Researcher: The target is a helix-turn-helix protein from Bacteroidota: MKEISSEEKRLLINLANRIKSLRIEKGYSNYEHFANDSGISRTQYGRYEQGDNLKFLTLCKVLDGLGITLKEFFSEGFDH

The starting antibody Fv is: VH: EVQLVESGGGLVQPDGSLRLSCAVSGYSISSGHPLNWIRQAPGKGLEWVASVGAIGGAYYNPSVKGRITISRDDSKNTFYLQMNSLRAEDTAVYYCAREYGDDDAIYFDVWGQGTLVTVSS VL: DIQLTQSPSSLSASVGDRVTITCRASQSVLVDGNNWLNWYQQKPGKAPKLLIYAASSLQSGVPSRFSGSGSGTDFTLTISSLQPEDFATYYCQQEYARPLTFGQGTKVEIK

Predicted starting complex, target first:
């Protein structure tokens, strides 16, 4: 049970917003449908879109579901 | 030591409103654990009511659709449950519970003592 | 919604007995090798307390006489040697999908 810093929280918020916007852009209005199609627990995926931390390989699973590369995913909103 | 303390319960008439509070000590809620409300009618089992996430998004049990709003105030380190249009079936002890979660597990790791809401007939 | 059905609804046992409680989910809570199923203990007048998470992982500070097993839809909580302080109601709870749900509870009484 580790509390996260303000900077870490900012990064997780950016991550959550990026994941959510890409899911919507791909045409999934319902996050549970996306989670199910991606092989991720519906409850757990909902937590990622709400700013919870995740393992790198779990992020890769999300990106596989979105159909984008790591390079494309991190091209916006993280280096600013 | 992390503690959650519910307050705001009491006797309320049908179709009335009540706001429950969950005051948090031992950590800053701005740092991130989701908070859940779980209720238990007298002599009955546990029912999940609502949750609010780290960035303020909320999920609700369909059984309370449109009548209950969960919220948070980071400056007061407190979560709230606003309950409207109350019915007899809403009579219960209401617990707030902190959610621990990672990629492999989600569970409620810290619970408050509960606050009783009684909706008179 | 995922219904969780516990069996039995209540039981009586003596100190030292092995106690087994089952939980059946209406659909699988297994994803990618993880079972999203927890067990809680609740004593009268108190809030629930976590015992087991992820079907089989023992929470810190919980006595080793408690164990969890099962996968998919069928889960078991076992108390290997019942103690007087284990008088309580036990709930399974799923974290696979919202709404989050609990089993109806199993009351364990000491003879």
């Amino acid at each position: 049970m580790k509390e996260i810093s303000s900077e870490e929280k900012r990064l997780l918020i950016n991550l959550a917003n990026r994941i959510k916007s890409l899911r919507i852009e791909k045409g999934y209005s319902n996050y549970e449908h996306f989670a199910n199609d991606s092989g991720i627990s519906r409850t757990q995926y909902g937590r990622y879109e709400q700013g919870d931390n995740l393992k790198f390989l779990t992020l890769c699973k999300v990106l596989d579901g979105l159909g984008i590369t790591l390079k494309e995913f991190f091209s916006e909103g993280f280096d600013h | 030591e992390v503690q959650l303390v519910e307050s705001g319960g009491g006797l309320v008439q049908p179709d009335g409103s009540l706001r429950l509070s969950c005051a948090v000590s031992g950590y800053s809620i701005s740092s991130g654990h989701p908070l859940n409300w779980i209720r238990q009618a007298p002599g009955k089992g546990l029912e999940w009511v609502a949750s609010v996430g780290a960035i303020g998004g909320a999920y609700y049990n369909p059984s309370v659709k449109g009548r209950i709003t969960i919220s948070r105030d980071d400056s007061k380190n407190t979560f709230y449950l606003q309950m409207n249009s109350l019915r007899a079936e809403d009579t219960a002890v209401y617990y707030c519970a902190r959610e621990y979660g990672d990629d492999d597990a989600i569970y409620f790791d810290v619970w408050g003592q509960g606050t009783l809401v009684t909706v008179s007939s | 919604d995922i219904q969780l059905t516990q069996s039995p609804s209540s039981l009586s046992a003596s100190v030292g007995d092995r106690v087994t409680i089952t939980c059946r989910a209406s659909q699988s809570v297994l994803v990618d090798g993880n079972n999203w199923l927890n067990w809680y203990q609740q004593k009268p007048g108190k809030a629930p307390k976590l015992l087991i998470y992820a079907a089989s992982s023992l929470q810190s500070g919980v006595p080793s006489r408690f164990s969890g097993s099962g996968s998919g839809t069928d889960f078991t909580l076992t108390i290997s040697s019942l103690q007087p302080e284990d008088f309580a109601t036990y709930y399974c709870q799923q974290e696979y999908a919202r709404p989050l749900t609990f089993g109806q509870g199993t009351k364990v009484e000491i003879k």

Where does it sit?

Modeller: The heavy chain reaches the target's N-terminus and the stretch from Q44 to T58, while the light chain covers G39 to Q44 and K61. H: and L: mark heavy and light residues, numbered sequentially along each chain; target residues have no prefix. All structures and binding changes here are computed, and none is confirmed by measurement.

Researcher: Round 1 is H:I55->Y + L:A97->E. The CDR-H2 isoleucine packs on I13 and Q50, the CDR-L3 alanine on R42. Does binding improve?

Modeller: No, the prediction is a regression. No reliable pose emerges, so contacts cannot explain it.

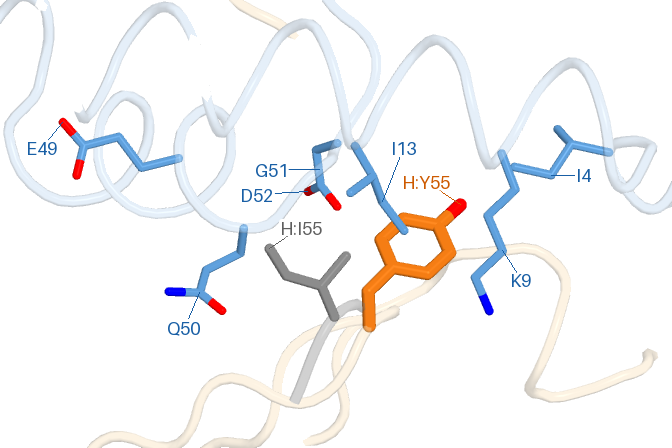
H:I55->Y near I13 and Q50, with the old side chain gray, the new one orange and target residues blue. The close-ups each come from a single predicted structure, whose polar contacts are dashed; only those that persist from model to model count as bonds in the text.

Researcher: Round 2 is H:P34->K + L:R98->T. The CDR-H1 proline rests on R47, the CDR-L3 arginine on T43. Is this a weaker binder?

Modeller: No, predicted binding is about unchanged. The lysine forms a salt bridge with D52, and the threonine's backbone hydrogen-bonds to T43. Lost CDR-H2 contacts with Y31 and Q50 may offset the gains.

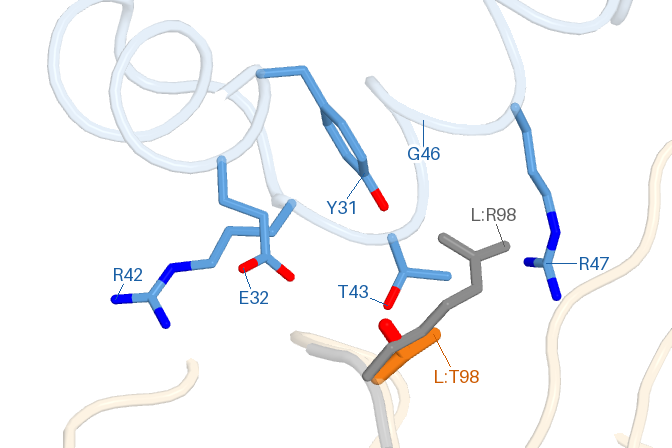
L:R98->T near T43 and R47.

Researcher: Round 3 is H:Y59->Q + L:Y96->A. The CDR-H2 tyrosine contacts Y31, G46 and Q50; the CDR-L3 one holds S41 to T43, largely through its backbone. What happens to affinity?

Modeller: It is predicted to fall. The complex cannot be placed confidently, and either lost ring could be responsible.

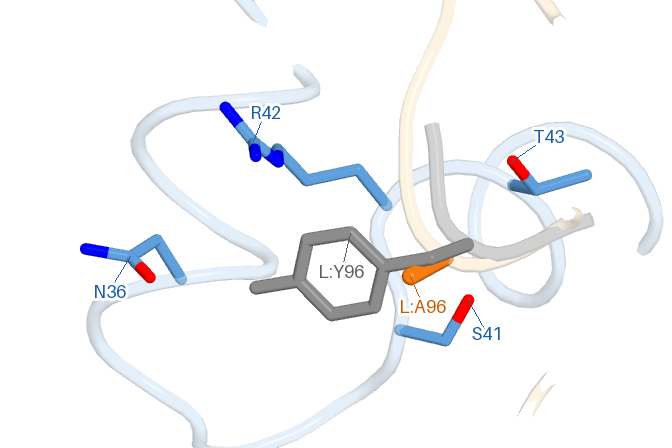
L:Y96->A near S41, R42 and T43.

Researcher: Round 4 is H:Y27->D + L:D32->W. The CDR-H1 tyrosine packs on E3, and the CDR-L1 aspartate pairs with K61. Beneficial, detrimental or neutral?

Modeller: Detrimental, by prediction, with no trustworthy pose. An acid near E3 and the loss of K61's partner are both plausible causes.

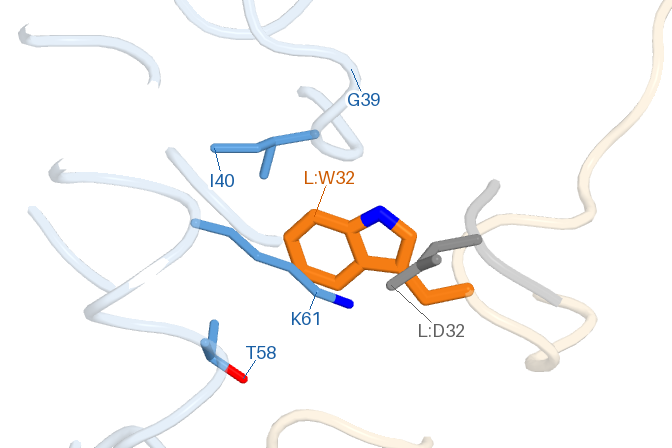
L:D32->W near T58 and K61.

Researcher: Round 5 is H:S31->K + L:Y96->F. The CDR-H1 serine touches E3, and the tyrosine lies on S41. Is that an improvement?

Modeller: No, modelled binding is neither better nor worse. The lysine adds contact with I4. Phenylalanine keeps the packing and the backbone bonds to R42 and T43, suggesting the hydroxyl is dispensable.

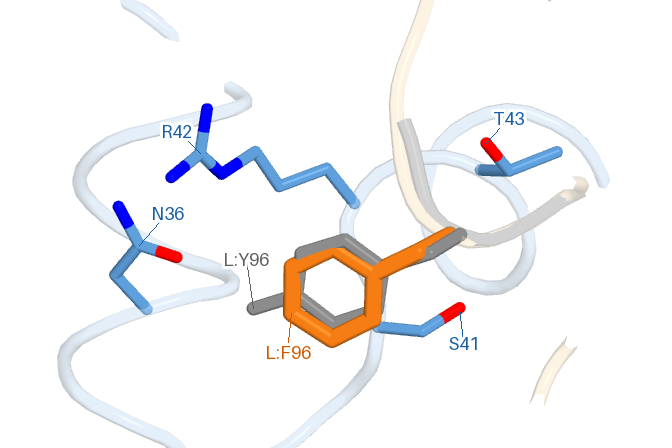
L:Y96->F near S41, R42 and T43.

Researcher: Round 6 is L:D32->Y + L:E95->N. The aspartate pairs with K61, and the CDR-L3 glutamate's backbone bonds to T43. Does this weaken binding?

Modeller: Yes, it is predicted weaker, and the pose is uncertain. Both replacements of L:D32 remove its charge, though neither is isolated.

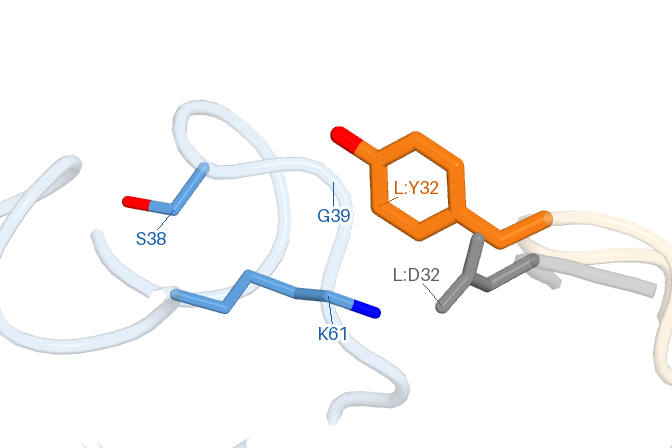
L:D32->Y near G39 and K61.

Researcher: Round 7 is H:S28->A + H:Y100->L. The CDR-H1 serine grazes E3, and the CDR-H3 tyrosine packs on M1. Tell me the effect on affinity.

Modeller: The prediction leaves it about unchanged. Alanine still grazes E3, while leucine leaves M1 and only brushes R47. That M1 contact seems to matter little.

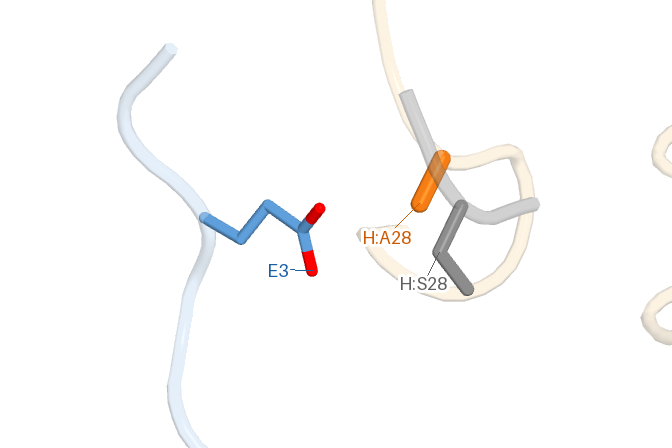
H:S28->A beside E3.

Researcher: Round 8 is L:R98->Y alone, where arginine packs on T43. Which label fits?

Modeller: Beneficial in the prediction, so this becomes the incumbent. Tyrosine keeps the T43 packing and hydrogen-bonds to R47, while H:D102 gains a salt bridge with K55. An uncharged ring probably suits the surroundings of R42 and R47. Removing the charge may not suffice, since the threonine variant gained nothing.

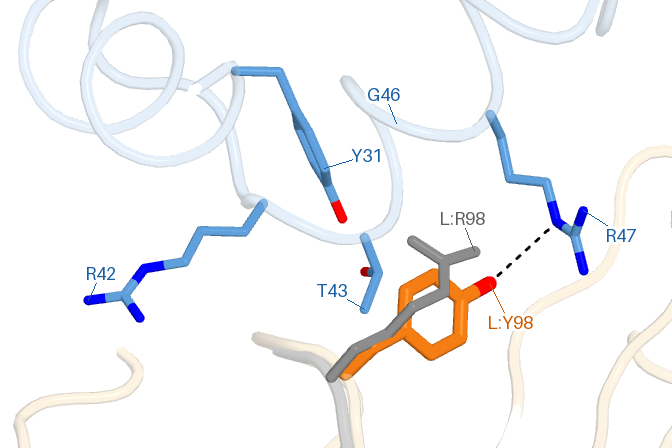
L:R98->Y near T43 and R47.

Researcher: Round 9 puts H:S28->K on that incumbent, where serine hardly reaches E3. Does binding improve?

Modeller: No, computed binding stays level. Lysine packs on E3 without a salt bridge. With alanine also tolerated, this position looks permissive.

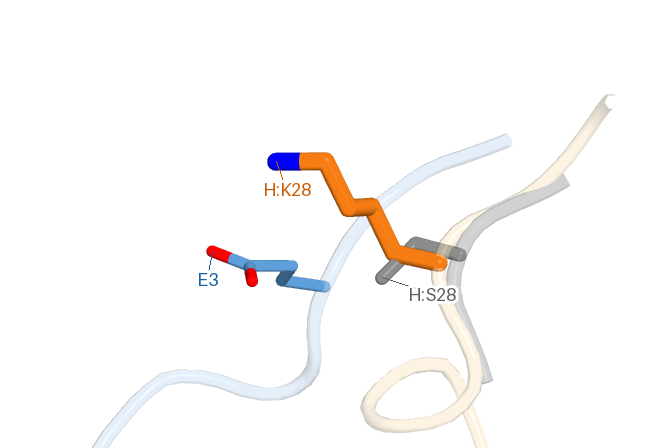
H:S28->K beside E3.

Researcher: Round 10 is H:S31->N. In the incumbent, this serine lies against M1. Is the variant weaker?

Modeller: No, it is predicted to bind about equally. Asparagine makes the same contact, apparently adding nothing.

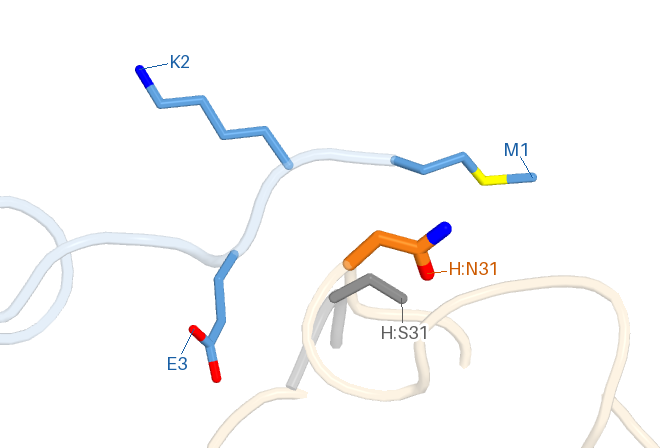
H:S31->N near M1, K2 and E3.

Researcher: Round 11 is H:A54->T + H:G57->Y. These CDR-H2 residues skim D52 and Q50, respectively. What does that do to affinity?

Modeller: It lowers predicted affinity. Threonine hydrogen-bonds to D52 and tyrosine packs on Q50, so the contacts don't explain the loss. The loop may need glycine's flexibility.

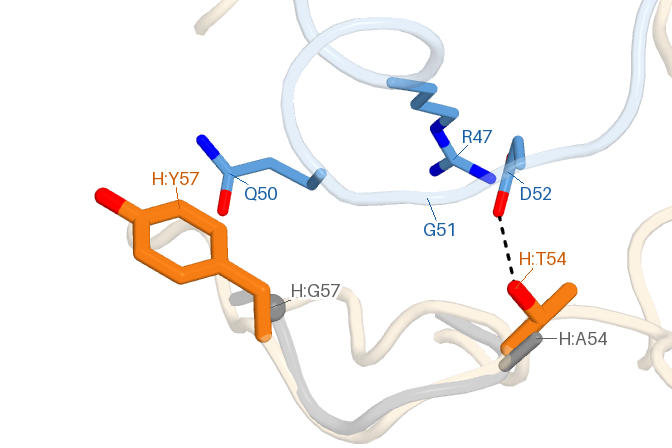
H:A54->T + H:G57->Y near Q50 and D52.

Researcher: Round 12 is L:Y96->D. Here tyrosine hydrogen-bonds to N36, packs on S41 and R42, and pairs its backbone with R42 and T43. Your label?

Modeller: Predicted beneficial, and it is the new incumbent. Aspartate gives up the packing and the N36 bond, but keeps the backbone pairing and adds a salt bridge with R42. Complementary charge seems worth more here than a ring.

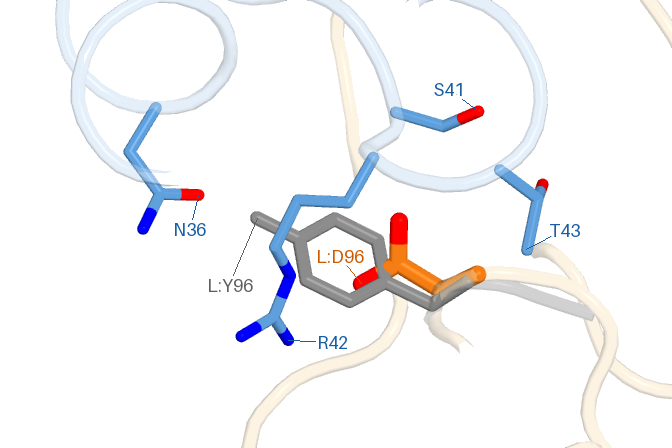
L:Y96->D near R42 and T43.

Researcher: Round 13 is L:V31->Y, in CDR-L1, where valine packs on I40 and S41. Is it an improvement?

Modeller: No, a large predicted regression. Tyrosine also reaches G39, but the hydrogen bonds from L:Q27 to R42 and L:Y98 to R47 disappear. Its bulk probably shifts the light chain.

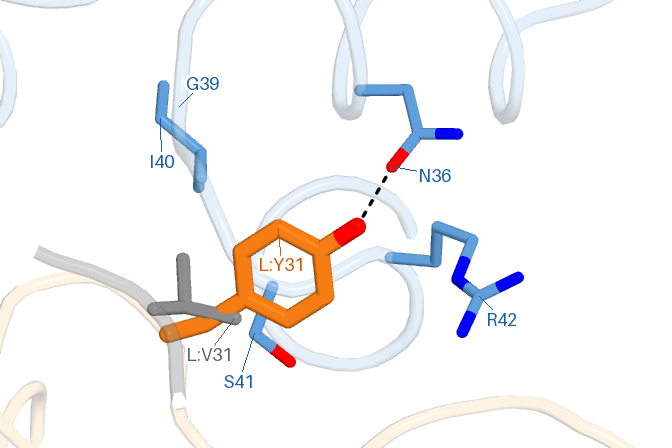
L:V31->Y near G39, I40 and S41.

Researcher: Round 14 is H:G53->P + L:D96->W. The CDR-H2 glycine is barely in reach of D52, and the aspartate pairs with R42. Does binding weaken?

Modeller: Yes, the prediction is far weaker. Tryptophan keeps the backbone bonds and packs on S41, but loses the salt bridge. Proline brushes R47 and may distort its loop, since H:I55 and H:Y59 both leave Q50.

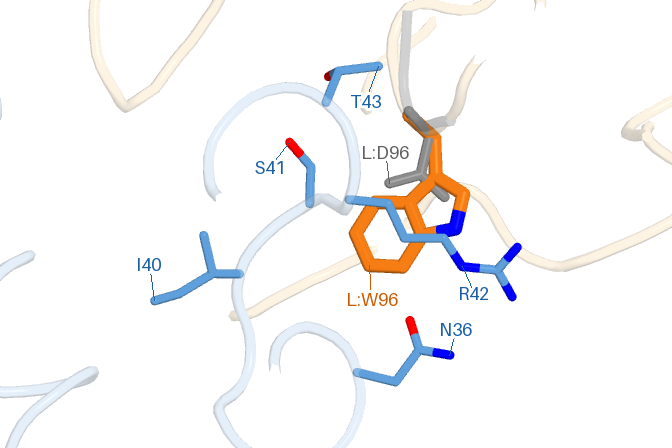
L:D96->W near S41, R42 and T43.

Researcher: Round 15 is H:Y59->L + L:A97->W. The tyrosine packs on Y31, G46 and Q50 and bonds to G46's backbone; the alanine touches R42. What happens to affinity?

Modeller: Predicted affinity drops sharply. Leucine scarcely reaches Y31 and has no hydroxyl for G46. Tryptophan packs on E32 and R42, but the light chain loses hydrogen bonds to R42 and R47. Lost packing and crowding could both contribute.

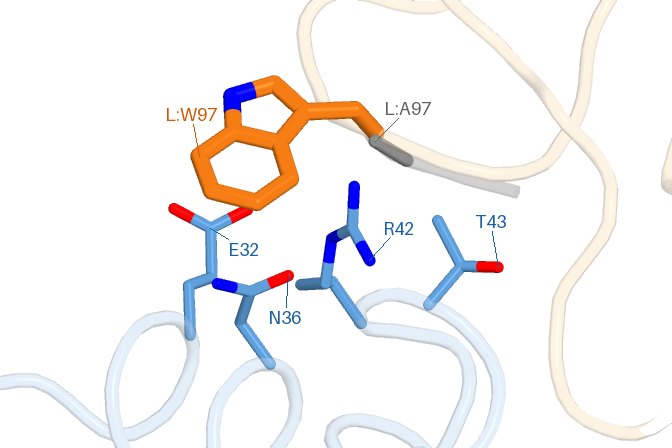
L:A97->W near E32 and R42.

Researcher: Round 16 is H:P34->R + H:A54->I. Both old residues make only glancing contact with D52. Beneficial, detrimental or neutral?

Modeller: Beneficial, as modelled, and both are carried forward. Arginine packs on R47, despite their like charge, and forms a salt bridge with D52. Isoleucine packs on K9, while L:Y98 loses its R47 bond. Lysine also reached D52 in round 2 without a net gain, so the added packing may matter.

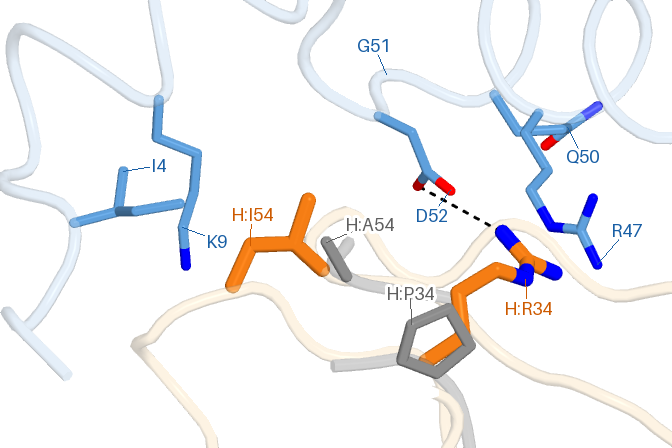
H:P34->R + H:A54->I near K9, R47 and D52.

Researcher: Round 17 is H:I55->L + L:L30->S. The isoleucine packs on K9, I13, Q50 and G51; the CDR-L1 leucine has no lasting target contact. Does binding improve?

Modeller: Yes, an improvement is predicted, and this becomes the incumbent. H:L55 keeps K9, I13 and G51 but leaves Q50, which now hydrogen-bonds to H:R34 and the H:A58 backbone. The altered branching may make room for that. L:S30 stays off the target, though it could help indirectly.

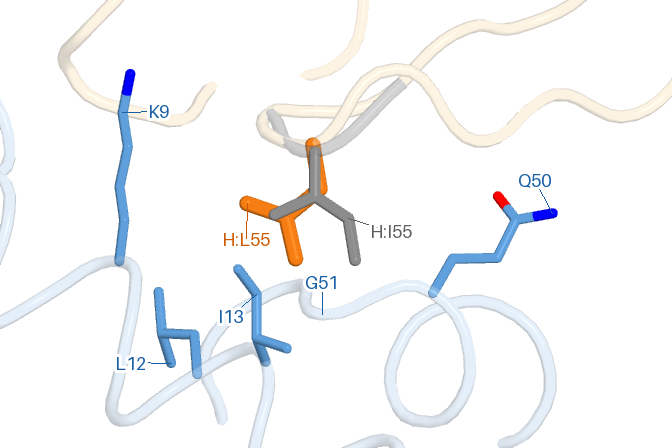
H:I55->L near K9, I13, Q50 and G51.

Researcher: Round 18 is H:S30->D + H:L55->M. The CDR-H1 serine packs on E3 and pairs its backbone with I4; the leucine touches K9, I13 and G51. Is this weaker?

Modeller: Yes, far weaker by prediction. Aspartate forms a salt bridge with K9 but abandons E3 and I4, and methionine trades K9 for Q50. H:R34 also loses D52, so the new charge pair seems to cost a better arrangement.

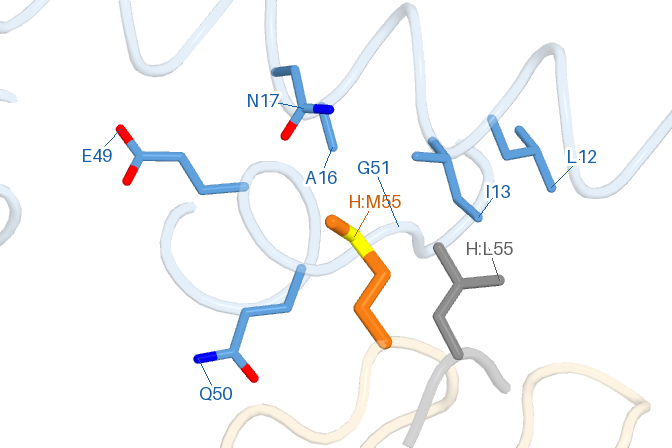
H:L55->M near I13, Q50 and G51.

Researcher: Which design is best overall?

Modeller: The round 17 incumbent, carrying H:P34->R + H:A54->I + H:I55->L + L:L30->S + L:Y96->D + L:R98->Y. It has a confident modelled interface and is predicted to bind far better than the start.

Its sequence is: VH: EVQLVESGGGLVQPDGSLRLSCAVSGYSISSGHRLNWIRQAPGKGLEWVASVGILGGAYYNPSVKGRITISRDDSKNTFYLQMNSLRAEDTAVYYCAREYGDDDAIYFDVWGQGTLVTVSS VL: DIQLTQSPSSLSASVGDRVTITCRASQSVSVDGNNWLNWYQQKPGKAPKLLIYAASSLQSGVPSRFSGSGSGTDFTLTISSLQPEDFATYYCQQEDAYPLTFGQGTKVEIK

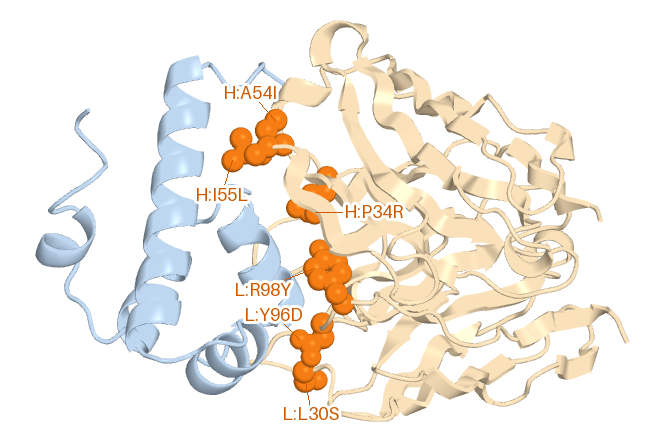
The final complex, with the target pale blue, the binder pale orange and changed side chains as orange spheres.

Researcher: What does this target want from a binder?

Modeller: The predictions favor acids facing its basic residues: L:D96 at R42, H:E99 at R47, H:D102 and H:D104 at K55, and L:D32 at K61. H:D103 holds Y48, L54 and T58, though the CDR-H3 acids are never varied. CDR-L3 pairs its backbone with R42 and T43, with tyrosine preferred at L:98. On the heavy chain, they favor arginine at H:34 for D52 and Q50, branched aliphatic residues at H:54 and H:55 against K9 and I13, and tyrosine at H:59 over G46.

H:28 and H:31 tolerate change without gain. The predictions disfavor bulk at L:31 and, less certainly because those mutations come in pairs, bulk at L:97 or replacing H:S30, H:G53, H:G57 or L:D32. Above all, they discourage adding a contact that displaces those around it.